# A nanobody against a LysR-type helix-turn-helix protein

The starting design is a 125-residue nanobody set against the mostly helical surface of an HTH LysR-type domain-containing protein from Limosilactobacillus reuteri. Structures are modelled, and every gain, loss or tie in binding is computed rather than measured.

Target: MKEVTKMNLSQLKYFTEVVKTMNMTKAATKLHVAQPSISRSIRELENELGVSLFIRQGKKLILTAQGNYFLR

Starting nanobody: QVQLQESGGGLVQPGGSLRLSCAASGFTLEAYVAGWFRQAPGKEREFVAASLALLGRTNYADSVKGRFTISTDNAKNTVYLQMNSLNSGDTAVYYCAAKGFFRRDPRNEGSYDYWGQGTQVTVSS

Numbering runs sequentially along each chain, with no antibody scheme. In CDR1, E30 rests on target L9 and forms a salt bridge with K13, while Y32 touches V4. In CDR2, L54 and L55 lie against target T16 and its surroundings, and R57 hydrogen-bonds to the backbone of L71. CDR3 places F101 and F102 on a hydrophobic patch around target L12 and F15.

Each variant is built on, and compared with, the best design so far: the incumbent. Mutations always refer to the nanobody.

## CDR1 and the middle of CDR3

The first variant is A31->M + R103->S + R104->P. In CDR1, A31 grazes target L9 and L12; in CDR3, R103 rests on M1 and R104 on Y69. Its predicted binding outperforms the starting design's, making it the incumbent.

M31 sits against target N8, L9 and L12, S103 makes a backbone hydrogen bond with E3, and P104 keeps the Y69 contact. Nanobody L55 also gains target K20. Methionine plausibly fills space that alanine leaves open, and proline may steady the loop, but no mutation can be credited alone.

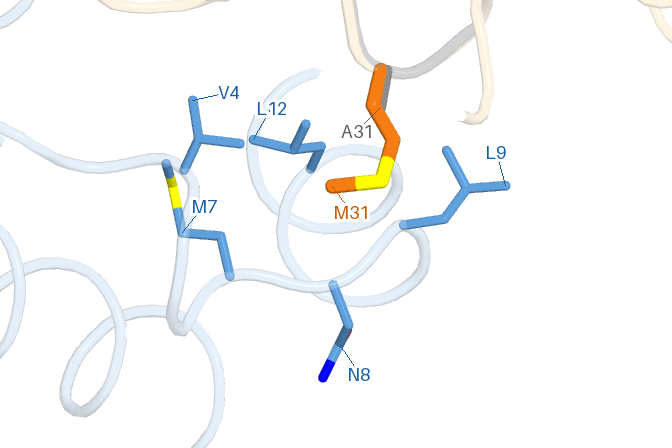
A31->M beside target N8, L9 and L12, with the old side chain gray, the new one orange and target residues blue. Here and below, any dashes link polar atoms that lie close in one sampled model; some don't hold up in repeat predictions, and the text doesn't count them.

## CDR2 and the hydrophobic patch

L55->W + R57->Y + F101->V alters both CDR2 and CDR3. L55 covers target T16, V19, K20 and L71, R57 bonds to the L71 backbone, and F101 lies across L12, F15, T16 and L71. By prediction, the combination seems to hurt binding badly. No reliable binding position emerges. Tryptophan may crowd its site, while valine would cover much less of the patch.

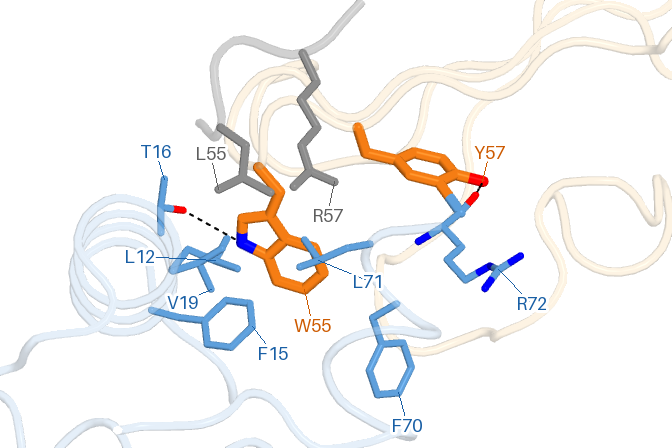
L55->W + R57->Y near target T16, V19 and L71.

In L54->D + F102->N + P104->Y, L54 starts out against target L9, L12, K13 and T16, with a backbone hydrogen bond to K20. F102 nestles among M7, L12, F15, L45, L49 and F70 and bonds to E3 through the backbone, while P104 touches Y69. Relative to the incumbent, this variant is predicted to bind far worse, and its placement is uncertain. Putting polar groups on oily surfaces is a likely cost, since they shed water without gaining good partners.

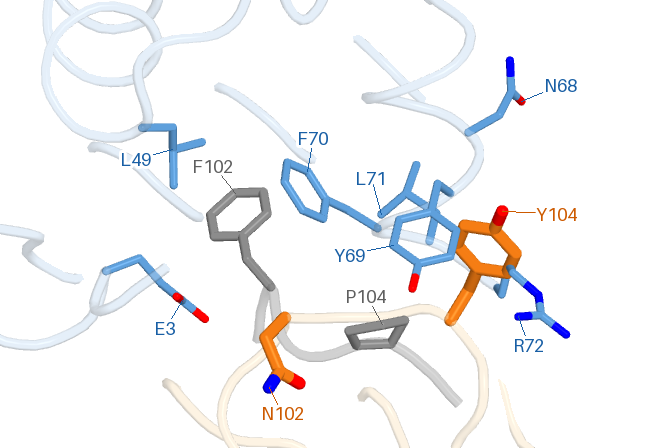
F102->N + P104->Y overlaid on the incumbent's pose, near target L49, Y69 and F70.

G100->K adds a long, charged side chain at a CDR3 position that only brushes target E3. Predicted binding deteriorates sharply. The model cannot settle on a complex, despite the acidic neighbor. The loop may need glycine's small size or its unusual backbone freedom.

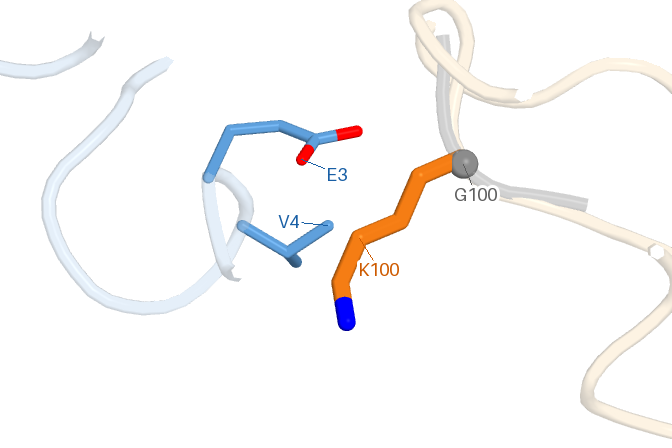
G100->K overlaid on the incumbent's pose, beside target E3 and V4.

L55->Y changes only the leucine covering target T16, V19, K20 and L71. Under this mutation, computed binding is much worse, with no dependable pose. As with the earlier tryptophan, a broad, flat ring may fit poorly in leucine's place.

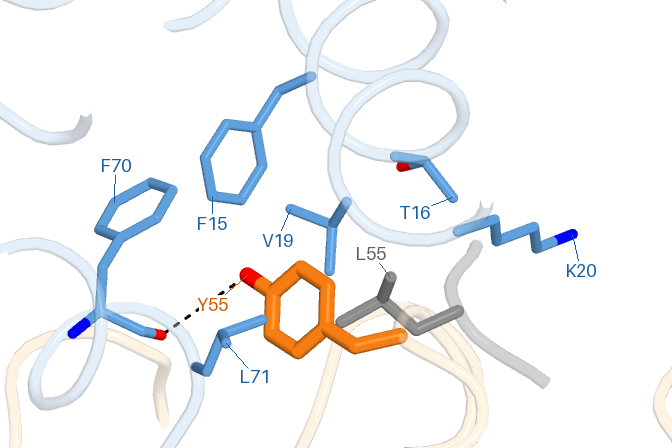
L55->Y among target T16, V19, K20 and L71.

## CDR3 beside the target's R72

P106->T + N108->S + D113->I lies further along CDR3. P106 leans on target R72, and the other two have no lasting contact. The variant's predicted binding parallels the incumbent's, so the incumbent stays.

T106 hydrogen-bonds to the R72 backbone, helped by a backbone NH that proline lacks, while S108 and I113 stay clear of the target. Meanwhile, nanobody L55 loses target K20, and R57 loses its bond to L71. The gains and losses may cancel.

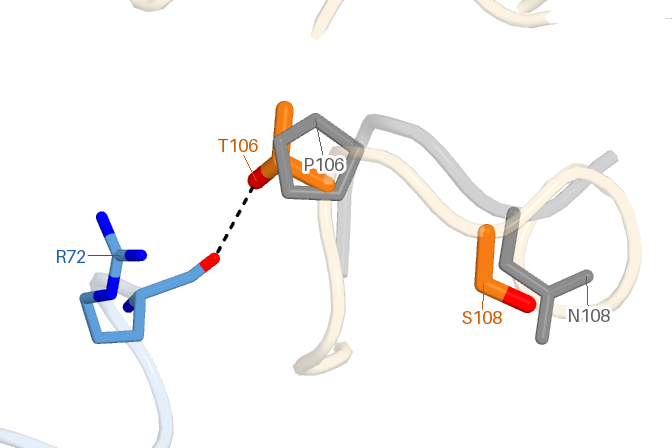
P106->T + N108->S with target R72.

## The helix face and its edge

L54->M + F102->Y + S103->F replaces the leucine on target L9, L12, K13 and T16, the phenylalanine in the hydrophobic patch, and the serine bonded to E3. In the model, this seems to hurt binding severely, leaving no trustworthy pose. Tyrosine's hydroxyl may be unwelcome among nonpolar residues, though either other mutation could be responsible.

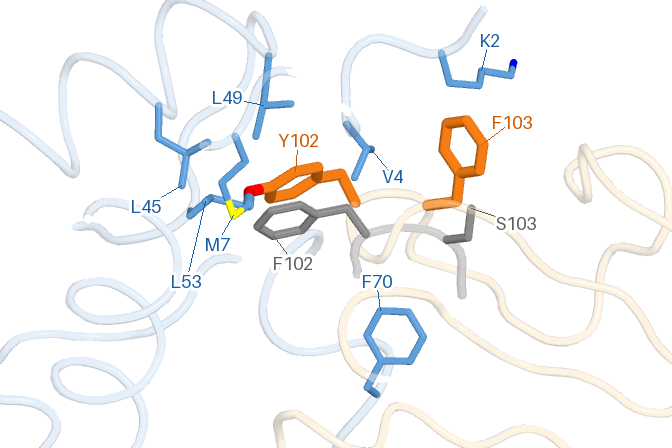
F102->Y + S103->F near target M7, L45, L49 and F70.

L54->Y changes just the leucine lying along the target helix from L9 to T16. Relative to the incumbent, it is expected to bind far worse. No convincing complex forms, suggesting that this site depends on leucine's size and shape.

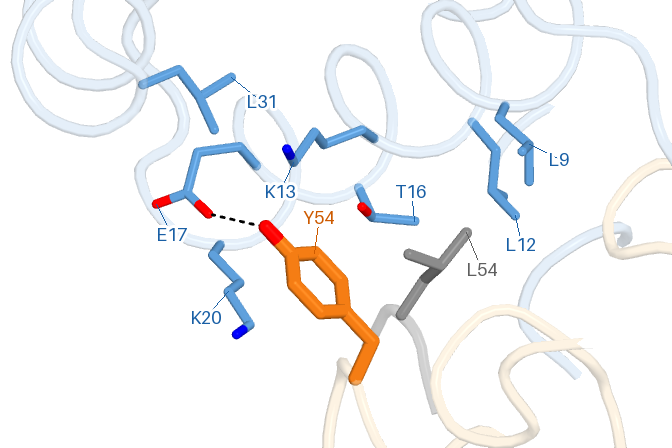
L54->Y beside target L9, L12, K13 and T16.

R57->Q shortens and neutralizes the side chain bonded to the backbone of target L71. Modelled binding deteriorates steeply. Q57 only skims L71, and nanobody L55 loses target K20. These contacts do not fully explain the drop, because the P106->T combination loses the same bond and K20 contact at no net cost.

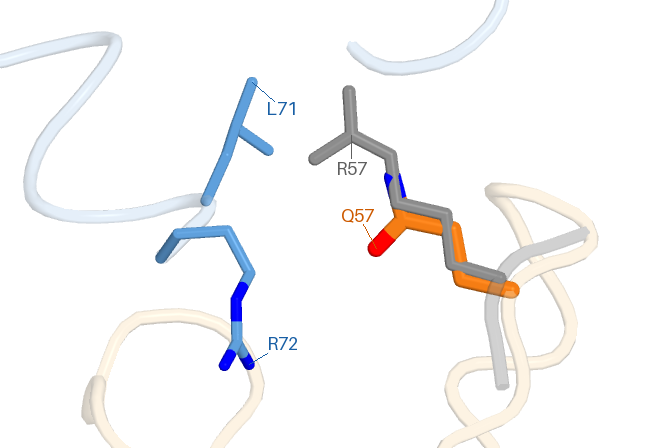
R57->Q near target L71 and R72.

## CDR1 near the target's N-terminus

Y32->L replaces a tyrosine that touches target V4 in the starting design but has no stable contact in the incumbent. Under this mutation, predicted binding is much worse, and the pose becomes unreliable. Direct contacts offer no explanation.

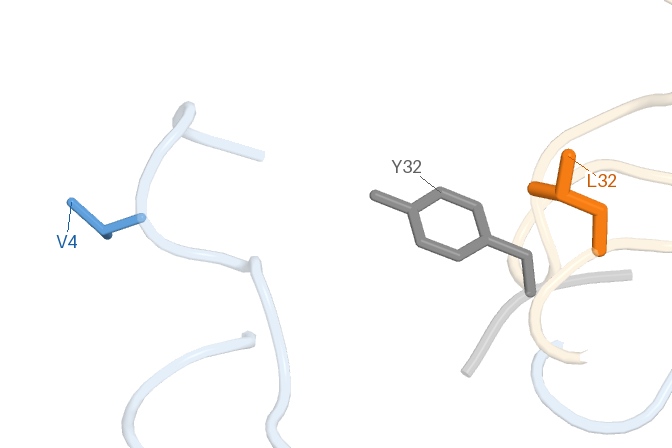
Y32->L near target V4.

Y32->D puts a small acid in place of the same tyrosine. Its computed binding falls far below the incumbent's, again without a credible pose. With both a nonpolar and a charged replacement faring poorly, the ring may be supporting the nanobody's own loops.

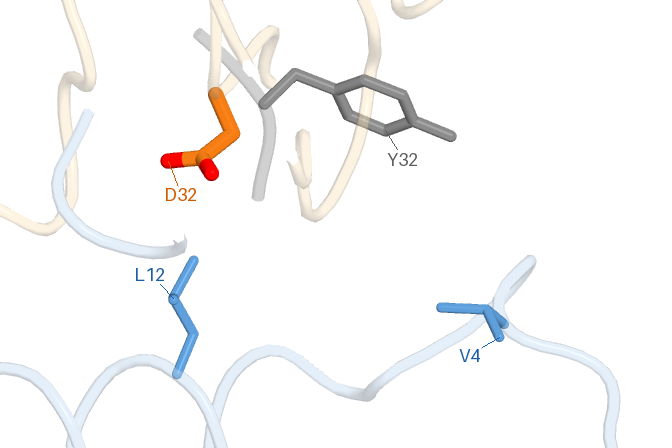
Y32->D near target V4 and L12.

## The CDR2 leucines and CDR3

L55->I + G100->A + S103->T makes modest changes to the leucine by target T16 and V19 and to the glycine and serine by E3. The prediction is that it hurts binding greatly, and no clear pose results. Isoleucine and threonine branch close to the backbone, and alanine is less flexible than glycine, so any of them might distort a loop.

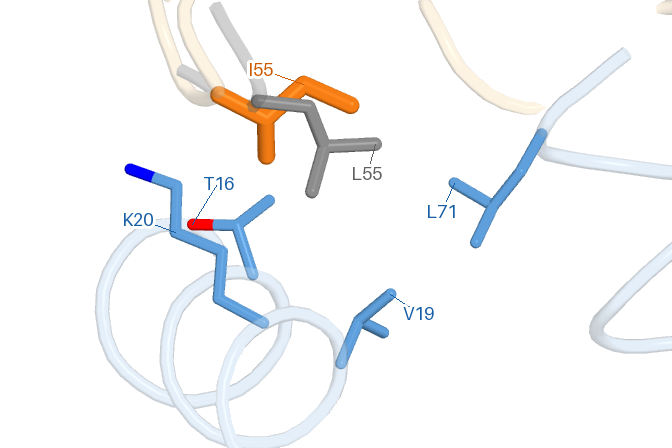
L55->I overlaid on the incumbent's pose, with target T16, V19, K20 and L71.

L55->I + R57->H + P104->V pairs that isoleucine with changes to the arginine bonded to target L71 and the proline on Y69. Relative to the incumbent, it is predicted to bind far worse, with its position unresolved. Isoleucine is a shared suspect, but histidine also lacks arginine's reach, and valine lacks proline's rigidity.

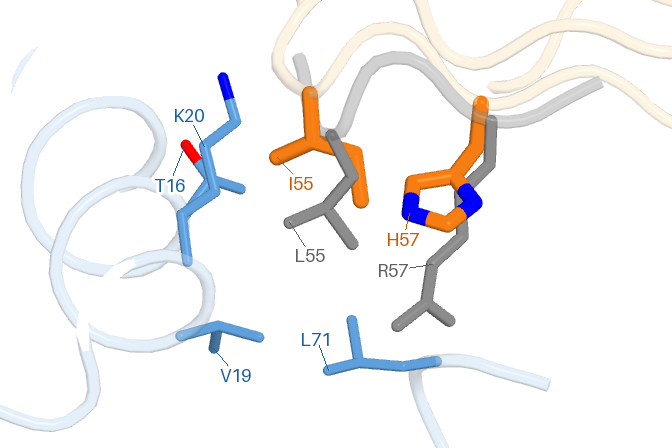
L55->I + R57->H overlaid on the incumbent's pose, near target V19, K20 and L71.

L54->F + L55->E + F102->I replaces both leucines around target T16 and the ring by F15, L45 and L49. Computed binding deteriorates drastically, and the model finds no firm placement. Glutamate would bring charge beside target V19 and L71, and isoleucine may underfill the patch, but their effects cannot be separated.

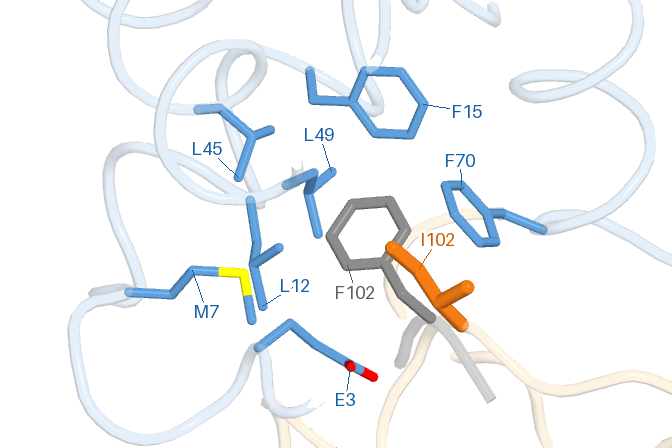
F102->I overlaid on the incumbent's pose, among target M7, F15, L45, L49 and F70.

## Around the target's L71 and R72

D105->G + P106->T + E109->L removes two CDR3 acids with no regular target contact, along with the proline resting on target R72. Under these mutations, predicted binding is better, and the variant becomes the incumbent.

G105 forms a backbone-to-backbone hydrogen bond with R72, T106 only grazes it, and L109 makes no lasting contact. Nanobody L54 gains a backbone hydrogen bond with target T16, while L55 loses K20 and R57 loses its L71 bond. Glycine may let the loop approach more closely. P106->T also appears in the earlier tie, which hints at G105 or L109 without isolating either.

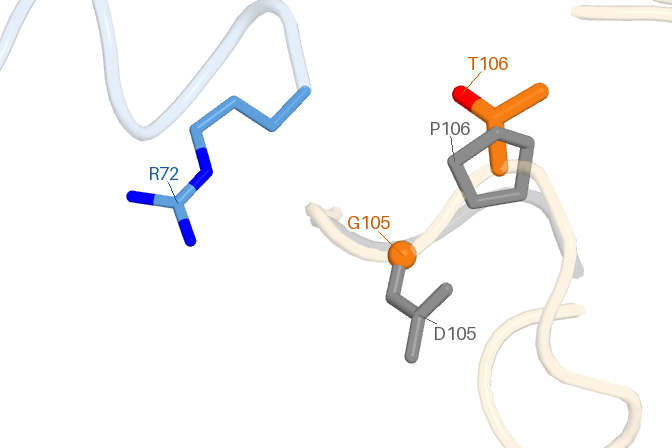
D105->G + P106->T beside target R72.

L52->N makes a CDR2 residue polar where it scarcely reaches target L71. The variant's predicted binding outperforms the incumbent's, and it takes over.

N52 has no persistent target contact. Nanobody E30 loses its salt bridge to target K13, and L54 its bond to T16, while T106 now bonds to the R72 backbone. The contacts leave the gain largely unexplained; asparagine may favor a useful CDR2 shape.

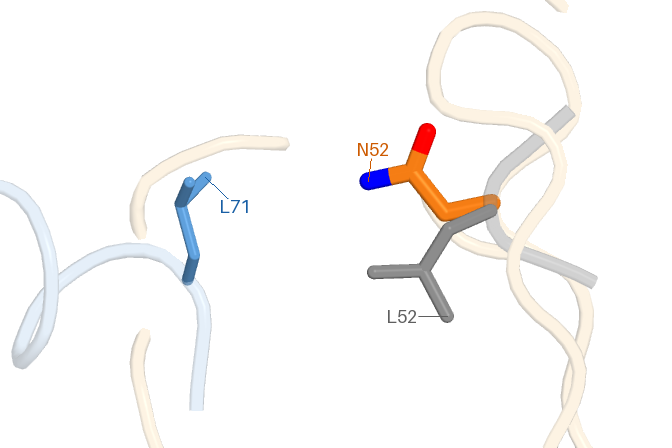
L52->N near target L71.

## The whole interface

The best design carries A31->M + L52->N + R103->S + R104->P + D105->G + P106->T + E109->L. It is predicted to bind far better than the start, with a confidently modelled interface.

Final nanobody: QVQLQESGGGLVQPGGSLRLSCAASGFTLEMYVAGWFRQAPGKEREFVAASNALLGRTNYADSVKGRFTISTDNAKNTVYLQMNSLNSGDTAVYYCAAKGFFSPGTRNLGSYDYWGQGTQVTVSS

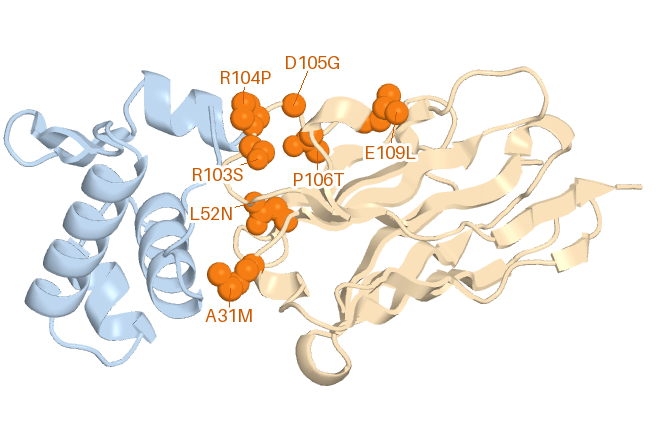
The final complex, with the target pale blue, the nanobody pale orange and side chains that differ from the start as orange spheres.

The predictions favor close-fitting nonpolar side chains at the center. Nanobody F101 and F102 cover target L12 and F15, with F102 extending to M7, L45, L49 and F70. Leucines at 54 and 55 flank target T16, and M31 covers N8, L9 and L12. At the edge, the favored design sets P104 on target Y69 and uses G105 and T106 to hydrogen-bond with the R72 backbone.

They also favor polar asparagine at nanobody position 52, and keeping Y32, R57 and G100 despite their sparse contacts. The clearest things to avoid are tyrosine at 54 or 55, lysine at 100, glutamine at 57, and leucine or aspartate at 32. Replacing either central phenylalanine also looks risky, although that evidence comes only from combined mutations.